# Fitting a minibinder to a DinB family protein

Let's begin with a tryptophan. It sits on a loop of our target, a DinB family protein from Bacillales, beside a hydrophobic patch bordered by histidines and charged side chains. Facing it is a helical minibinder of 63 residues.

Here is the target: MIHNINEYVEYLESVRKRTMQYVKATPSFTLEWKPAENKFSTGDLLRHLGSSQLMFLSILEQKGWTYPGHERSKGETIEEITHYLEACHVKFIKGLLILGNDLLTKKIPTMHGHEVSSWRIMMAFIEHEIHHRGQLSSYLQNNNVEPPQIFGLKIEQVKRL

And here is the starting binder: SDVEEARAMLKDVKKMPQFMLDFGGRLYVAMLDEMIEDTDNEEDKEIIKEVKKEIEEYVKENS

Folding the sequences together gives this model.
């Protein structure tokens, strides 16, 4: 269980740090590729990682379900997209710290007149990012890009022990 | 009623554009989990759990 906002932020930082390894491994030439007409392109998926942070923050601040979009104006190269993602992440972290520990016990009014515990929303964000990181890994493999090494060891290094 | 609200949430999920579906579905599941915890009527609780399952299946198939 998350005991305070700083503990959640530490967890969120570790999740985003791993996500950013996949983002930075993404070649700009793959950004228009999509697995099907009704799916994210690679670029839309990457920009979505930033814009979804802003939407989750808006919900937690009780400002509603506002989504900034994922248009190319948010970045047309991996470098530009990375800047956008970093800006969104800074805003998300700052917003969480301003909301503070009260967020962990707060209930957020939602559509249909119901309330939901904000900690459920906070965990939903983590699940959302991990899901899309898995999608990004699949996109990279479909474009013959080696995903980043997560554990820091290669299989041949393990065998030599 | 909580059942009517849950059914309305399923309708909302089915109207979501594909790019919203994963995060919107997770937010509706979070709302339904809260409702299930707060609902005292066991028959209503089971209906809401069935709606939650329908949302999860729809998201899996369409996201």
């Amino acid at each position: 269980m998350i005991h305070n906002i700083n503990e959640y932020v530490e967890y969120l930082e570790s999740v985003r740090k791993r996500t950013m390894q996949y983002v930075k491994a993404t070649p700009s030439f793959t950004l228009e590729w999509k697995p099907a007409e009704n799916k994210f392109s690679t670029g839309d998926l990457l920009r979505h990682l930033g814009s979804s942070q802003l939407m989750f923050l808006s919900i937690l601040e009780q400002k509603g379900w506002t989504y900034p979009g994922h248009e190319r104006s948010k970045g047309e190269t991996i470098e530009e997209i990375t800047h956008y993602l970093e800006a969104c992440h800074v805003k998300f972290i700052k917003g969480l710290l301003i909301l503070g520990n009260d967020l962990l016990t707060k209930k957020i009014p939602t559509m249909h007149g119901h309330e939901v515990s904000s900690w459920r929303i906070m965990m939903a964000f983590i699940e959302h990012e991990i899901h899309h990181r898995g999608q990004l890994s699949s996109y990279l493999q479909n474009n013959n890009v080696e995903p980043p090494q997560i554990f820091g060891l290669k299989i041949e290094q393990v065998k030599r022990l | 009623s909580d059942v009517e609200e849950a059914r309305a949430m399923l309708k909302d999920v089915k109207k979501m554009p594909q790019f919203m579906l994963d995060f919107g579905g997770r937010l509706y599941v979070a709302m339904l989990d809260e409702m299930i915890e707060d609902t005292d009527n066991e028959e209503d609780k089971e209906i809401i759990k069935e709606v939650k399952k329908e949302i999860e299946e729809y998201v899996k198939e369409n996201s």

Every structure and binding effect we discuss is predicted from computer models, not measured.

The binder's second helix makes most of the contacts. Its Leu27 and Tyr28 meet that tryptophan, the target's Trp65, while its acidic far end faces the target's Lys107 and Arg120. Each trial starts from the running best, and only improvements are carried forward.

## Arginine 26 to glutamate

Consider arginine 26 to glutamate. Relative to the running best, predicted affinity is lowered. Arg26, on the binder's second helix, forms a salt bridge with the target's Glu127. Glutamate reaches the neighboring His128 backbone but loses that bridge, and probably suffers from putting like charges together.

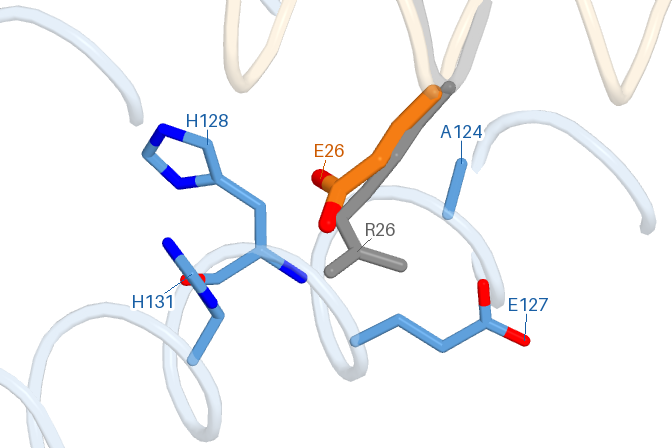
Arginine 26 to glutamate near Glu127 and His128, with the old side chain gray, the new one orange and target residues blue. Dashes in these pictures mark polar contacts in a single prediction; the text counts only contacts that most of the models share.

## Glutamate 5 to alanine, arginine 26 to alanine

Incorporating glutamate 5 to alanine and arginine 26 to alanine is expected to leave affinity about the same. The short side chains give up packing against the target's His112 and the bridge to its Glu127. That bridge therefore seems dispensable, which points to repulsion in the previous trial. We keep the starting design.

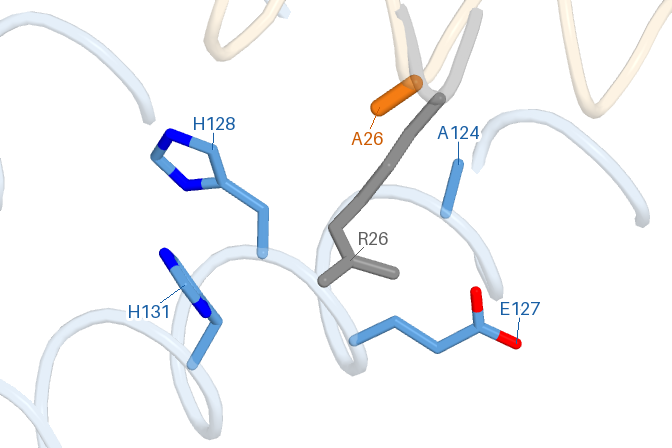
Arginine 26 to alanine near the target's Ala124 and Glu127.

## Alanine 8 to glutamine, glutamate 37 to tyrosine

After alanine 8 to glutamine and glutamate 37 to tyrosine, the modelled binder holds on more loosely than the running best does. Its Gln8 finds no lasting partner, and its Tyr37 only grazes the target's Arg120, where glutamate makes a salt bridge. Losing that charge pair is a plausible cause.

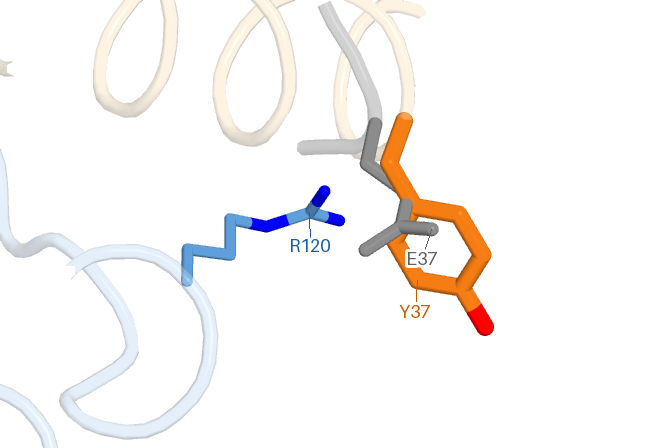
Glutamate 37 to tyrosine beside the target's Arg120.

## Leucine 27 to glutamine

Here we examine leucine 27 to glutamine. Predicted binding is greatly diminished. The leucine nestles among the target's Phe56, Trp65 and Ile121, and with glutamine the binder cannot be placed reliably. Presumably the amide gives up water without finding hydrogen bonds in this oily pocket.

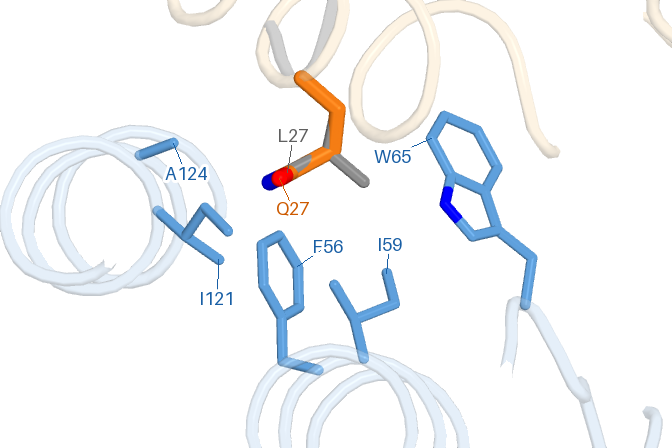
Leucine 27 to glutamine, laid onto the earlier design's pose, among the target's Phe56, Trp65 and Ile121.

## Aspartate 2 to asparagine, glutamate 37 to glutamine, serine 63 to glutamine

So, aspartate 2 to asparagine, glutamate 37 to glutamine and serine 63 to glutamine, versus the running best: the variant is predicted to bind far more weakly. No dependable complex emerges. Neutralizing the binder's Glu37 would remove its salt bridge to the target's Arg120, but the changes at either end of the chain may matter too.

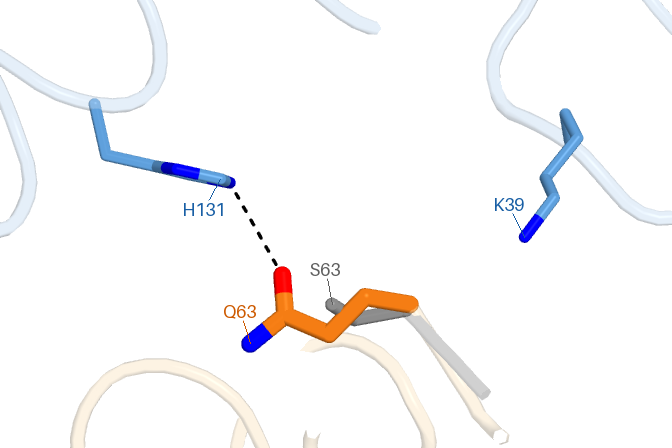
Serine 63 to glutamine near the target's Lys39 and His131.

## Methionine 31 to glutamate

Consider methionine 31 to glutamate. Computed affinity is raised greatly. Methionine, on the binder's second helix, rests against the target's Thr110 and Val116. Glutamate instead hydrogen-bonds to Thr110 and His112 and packs against both. The target's hydroxyl and imidazole apparently suit a carboxylate, even though the binder's Asp12 loses its own bond to that histidine. This becomes the running best.

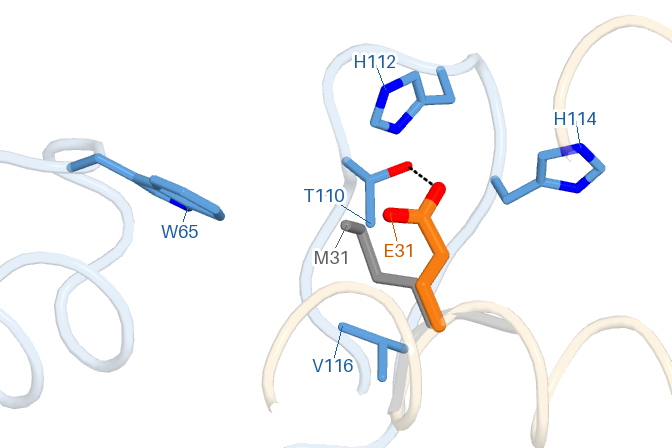
Methionine 31 to glutamate among the target's Thr110, His112 and Val116.

## Glutamate 5 to methionine, tyrosine 28 to phenylalanine, serine 63 to glutamine

Incorporating glutamate 5 to methionine, tyrosine 28 to phenylalanine and serine 63 to glutamine is expected to reduce affinity sharply. The binder's Met5 loses a hydrogen bond to the target's His114. Yet the phenylalanine still meets the target's Trp65 and His112, and the glutamine adds a bond to its His131, so the contacts hardly explain so large a drop.

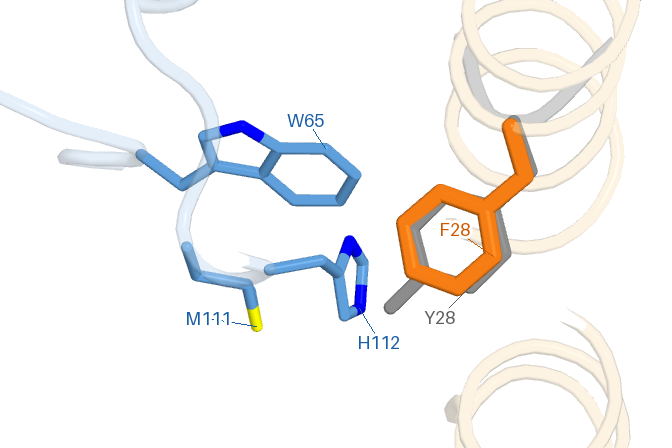
Tyrosine 28 to phenylalanine beside the target's Trp65 and His112.

## Phenylalanine 19 to glutamate, glutamate 34 to aspartate

After phenylalanine 19 to glutamate and glutamate 34 to aspartate, the predicted grip is far looser. The binder's Phe19 lies against the target's Phe40, Tyr67 and His70, and glutamate keeps only Phe40. The shorter aspartate retains the target's Ser117 and Arg120 but loses its Lys107. Either loss could contribute.

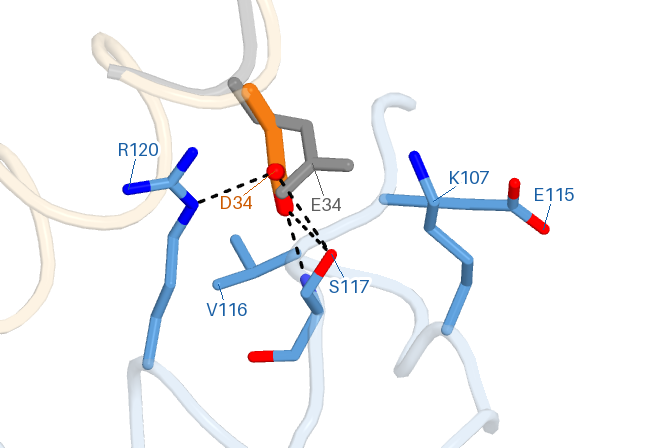
Glutamate 34 to aspartate near the target's Lys107, Ser117 and Arg120.

## Glutamate 31 to lysine

Here we examine glutamate 31 to lysine. Modelled binding is greatly diminished. Lysine leaves the target's Thr110 and His112 for its Val116 and the backbone of Glu115. An ammonium group cannot accept hydrogen bonds, which may be why it substitutes so poorly for the carboxylate.

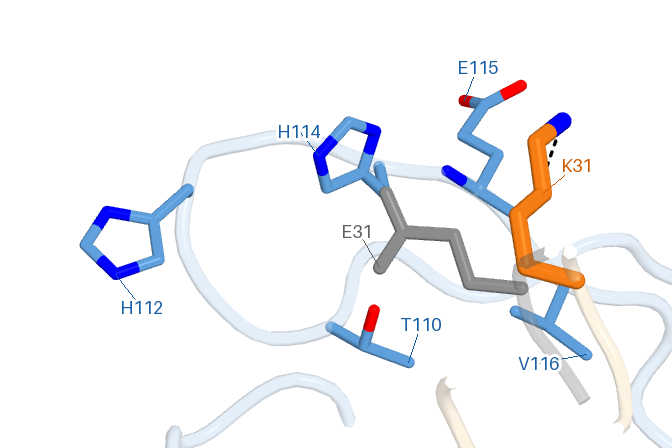
Glutamate 31 to lysine near the target's Thr110, His112 and Glu115.

## Glutamate 31 to arginine, glutamate 34 to arginine

So, glutamate 31 to arginine with glutamate 34 to arginine, versus the running best: predicted binding is far weaker. There is no trustworthy arrangement to inspect. The charge reversals likely disrupt the bonds to the target's Thr110 and His112 while repelling its Lys107 and Arg120.

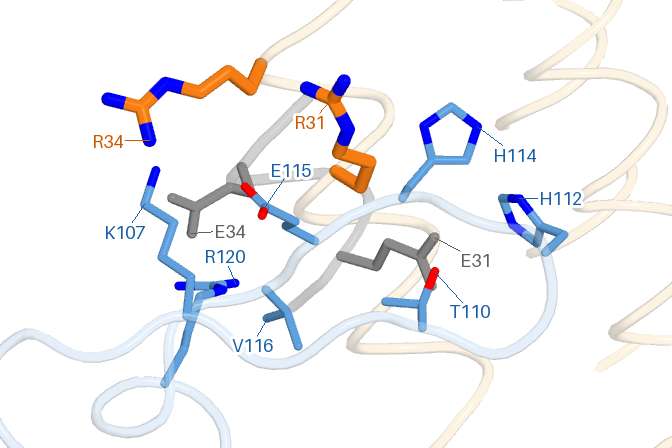
Glutamate 31 to arginine and glutamate 34 to arginine near the target's Lys107, His112 and Arg120.

## Aspartate 2 to leucine, phenylalanine 19 to glutamate, arginine 26 to leucine

Consider aspartate 2 to leucine, phenylalanine 19 to glutamate and arginine 26 to leucine. Predicted affinity is lowered. Binder position 2 stays peripheral, Glu19 loses the aromatic packing, and Leu26 cannot bridge to the target's Glu127. Since that bridge seems expendable, position 19 is the likelier cause.

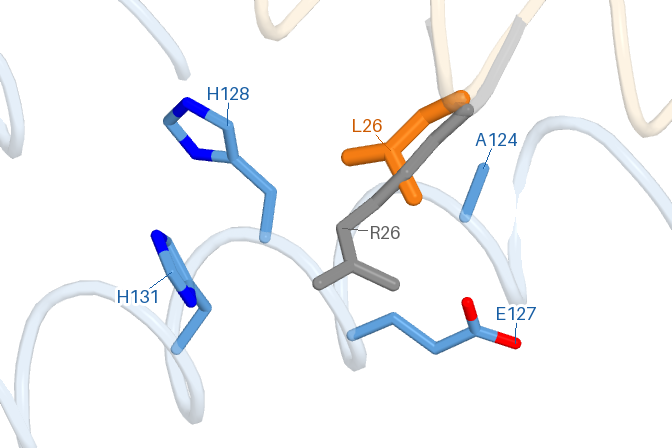
Arginine 26 to leucine near the target's Glu127 and His128.

## Phenylalanine 19 to glutamine, aspartate 33 to asparagine, serine 63 to glutamine

Incorporating phenylalanine 19 to glutamine, aspartate 33 to asparagine and serine 63 to glutamine is expected to reduce affinity greatly. The binder's Gln19 keeps the target's His70 but loses Phe40 and Tyr67. Its Asn33 and Gln63 gain contacts with the target's Arg120 and His131, respectively. Again the missing ring is a suspect, though never tested alone.

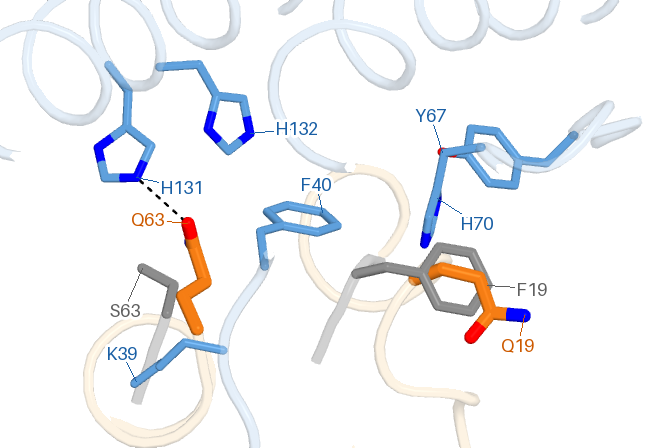
Phenylalanine 19 to glutamine and serine 63 to glutamine near the target's Phe40, His70 and His131.

## Glutamate 31 to phenylalanine

After glutamate 31 to phenylalanine, the modelled binder holds on far more loosely. The ring lies against the target's Trp65, Thr110 and Val116, but the hydrogen bonds are gone. As with methionine, nonpolar packing here seems to be worth less than polar pairing.

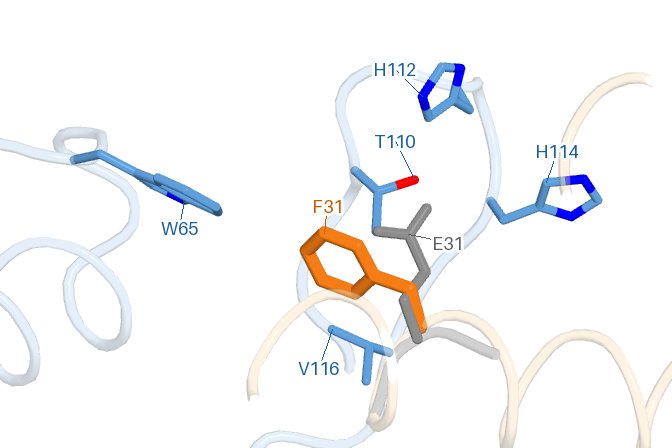
Glutamate 31 to phenylalanine among the target's Trp65, Thr110 and Val116.

## Aspartate 22 to asparagine, glutamate 31 to aspartate

Here we examine aspartate 22 to asparagine with glutamate 31 to aspartate. Computed binding is greatly diminished. The binder's Asn22 bonds to the target's His131 but leaves His128. Its Asp31 keeps the target's Thr110 but trades His112 for His114. Reach may matter as well as charge, although we cannot separate the two substitutions.

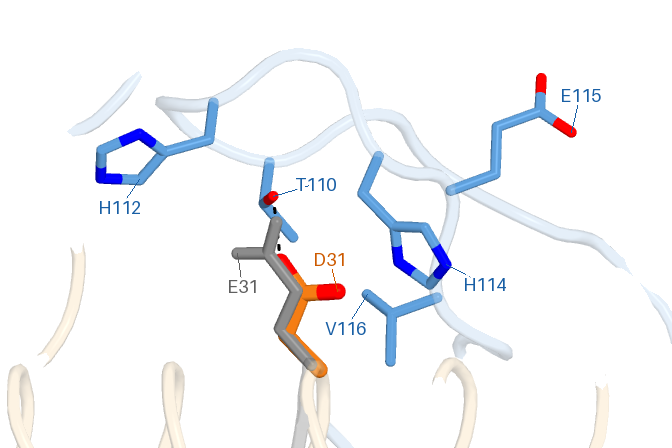
Glutamate 31 to aspartate near the target's Thr110, His112 and His114.

## Aspartate 2 to proline, glutamine 18 to lysine, serine 63 to glutamine

So, aspartate 2 to proline, glutamine 18 to lysine and serine 63 to glutamine, versus the running best: the variant is predicted to bind much more weakly. The proline has no stable partner, and the new glutamine preserves a backbone bond to the target's Lys39. The binder's Lys18 loses its packing against that same lysine, perhaps through repulsion.

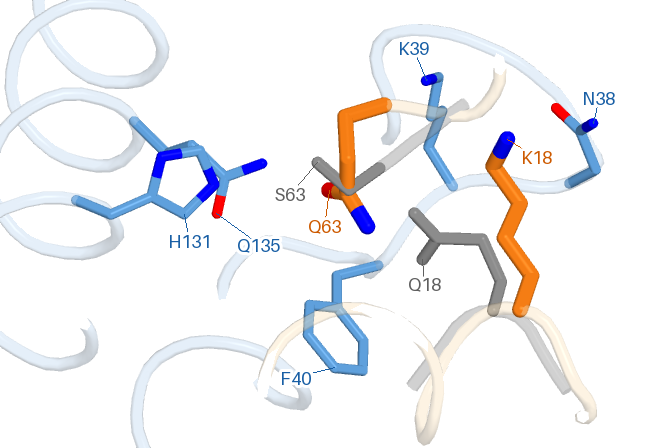
Serine 63 to glutamine and glutamine 18 to lysine near the target's Asn38, Lys39 and His131.

## Arginine 26 to lysine, tyrosine 28 to aspartate

Consider arginine 26 to lysine with tyrosine 28 to aspartate. Predicted affinity is lowered sharply. Lysine touches the target's Glu127 without a salt bridge, and aspartate abandons the target's Trp65. Replacing a broad ring with a small charge beside that tryptophan is probably the costlier change.

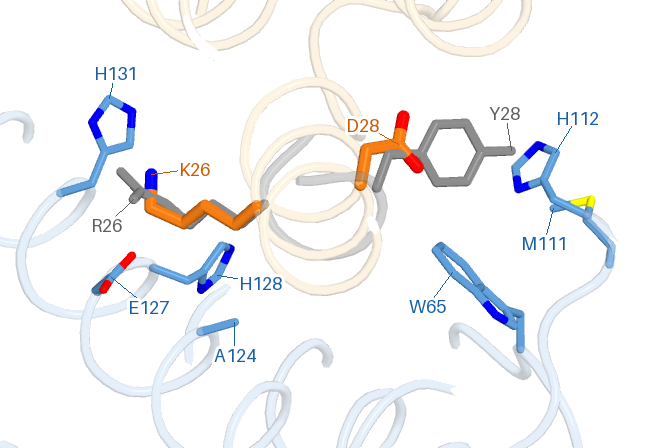
Arginine 26 to lysine and tyrosine 28 to aspartate near the target's Trp65, His112 and Glu127.

## Aspartate 22 to valine, phenylalanine 23 to leucine, glutamate 34 to aspartate

Incorporating aspartate 22 to valine, phenylalanine 23 to leucine and glutamate 34 to aspartate is expected to boost affinity. Valine packs against the target's His128 and His131 and adds His132. Leucine gives up the target's His48 and Tyr67, keeps Met55, Phe56 and His128, and gains Ser52. Aspartate holds the target's Ser117 and Arg120.

The histidine rings may welcome a nonpolar neighbor, but no substitution earns the credit alone. All three carry forward. The binder's Asp34 is evidently tolerable here, suggesting that its earlier poor showing owes more to the accompanying Glu19.

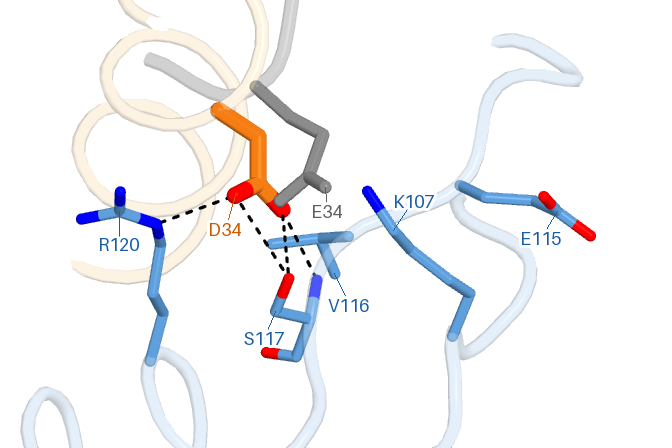
Glutamate 34 to aspartate beside the target's Val116, Ser117 and Arg120.

## Aspartate 12 to glutamate, leucine 23 to proline

After aspartate 12 to glutamate and leucine 23 to proline, the modelled binder holds on more tightly than the running best does. Either acid, on the binder's first helix, bonds to the target's His112. Proline exchanges the target's Ser52 for His48 while keeping Met55, Phe56 and His128. Proline often disrupts helices, but its compact ring may be accommodated this early in the second helix. We keep both substitutions without knowing which helps.

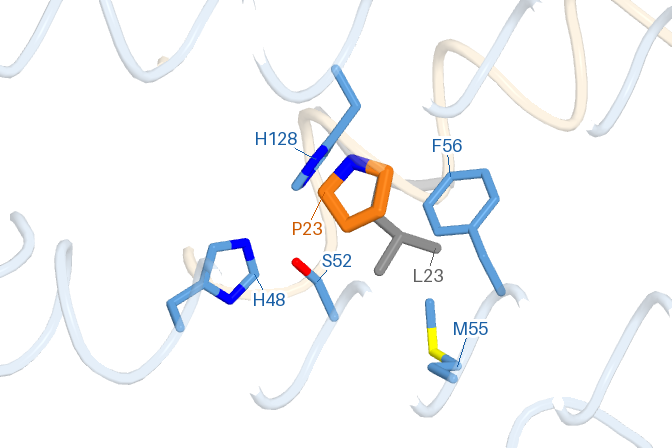
Leucine 23 to proline among the target's His48, Met55 and Phe56.

## Glutamate 5 to glutamine, valine 22 to arginine, leucine 27 to phenylalanine

Here we examine glutamate 5 to glutamine, valine 22 to arginine and leucine 27 to phenylalanine. Predicted binding is greatly diminished. Glutamine gains a bond to the target's His112 backbone, but arginine keeps only His131 of valine's three target histidines. Phenylalanine loses the target's Phe56 and extends to Thr110 and Val116. The two larger side chains may simply fit less well.

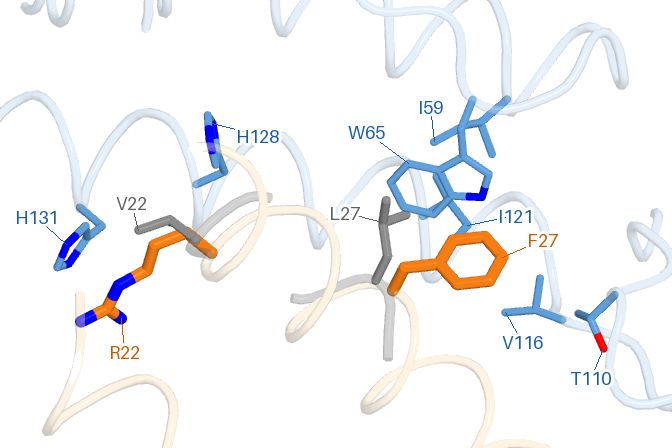
Leucine 27 to phenylalanine and valine 22 to arginine near the target's Trp65, Ile121 and His131.

## What this target wants from a binder

The best design overall combines aspartate 12 to glutamate, aspartate 22 to valine, phenylalanine 23 to proline, methionine 31 to glutamate and glutamate 34 to aspartate. Its interface is modelled with confidence, and its predicted binding is far better than at the start.

Here is its sequence: SDVEEARAMLKEVKKMPQFMLVPGGRLYVAELDDMIEDTDNEEDKEIIKEVKKEIEEYVKENS

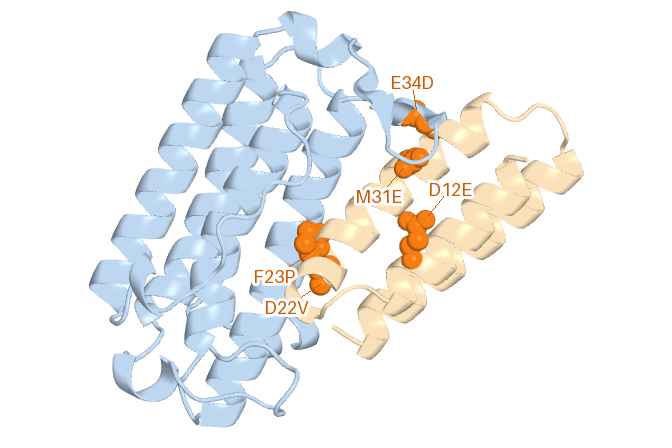
The whole final complex, with the target pale blue, the binder pale orange and side chains that differ from the start as orange spheres.

The predictions favor a helix with a hydrophobic stretch followed by an acidic one. The clearest evidence is for leucine at binder position 27, against the target's Phe56, Ile59, Trp65 and Ile121, and glutamate at binder position 31, bonded to the target's Thr110 and His112.

Combined substitutions suggest, less firmly, aromatic rings at binder positions 19 and 28 and compact nonpolar side chains at 22 and 23. They also support acids at 34 and 37, facing the target's Arg120.

The predictions disfavor glutamine at binder position 27, glutamate at 26, and positive or nonpolar side chains at 31. Every variant with glutamine at 63 also fares poorly, though always alongside other changes. The favored binder covers the patch around the target's tryptophan with nonpolar side chains and offers carboxylates to the polar residues beside it.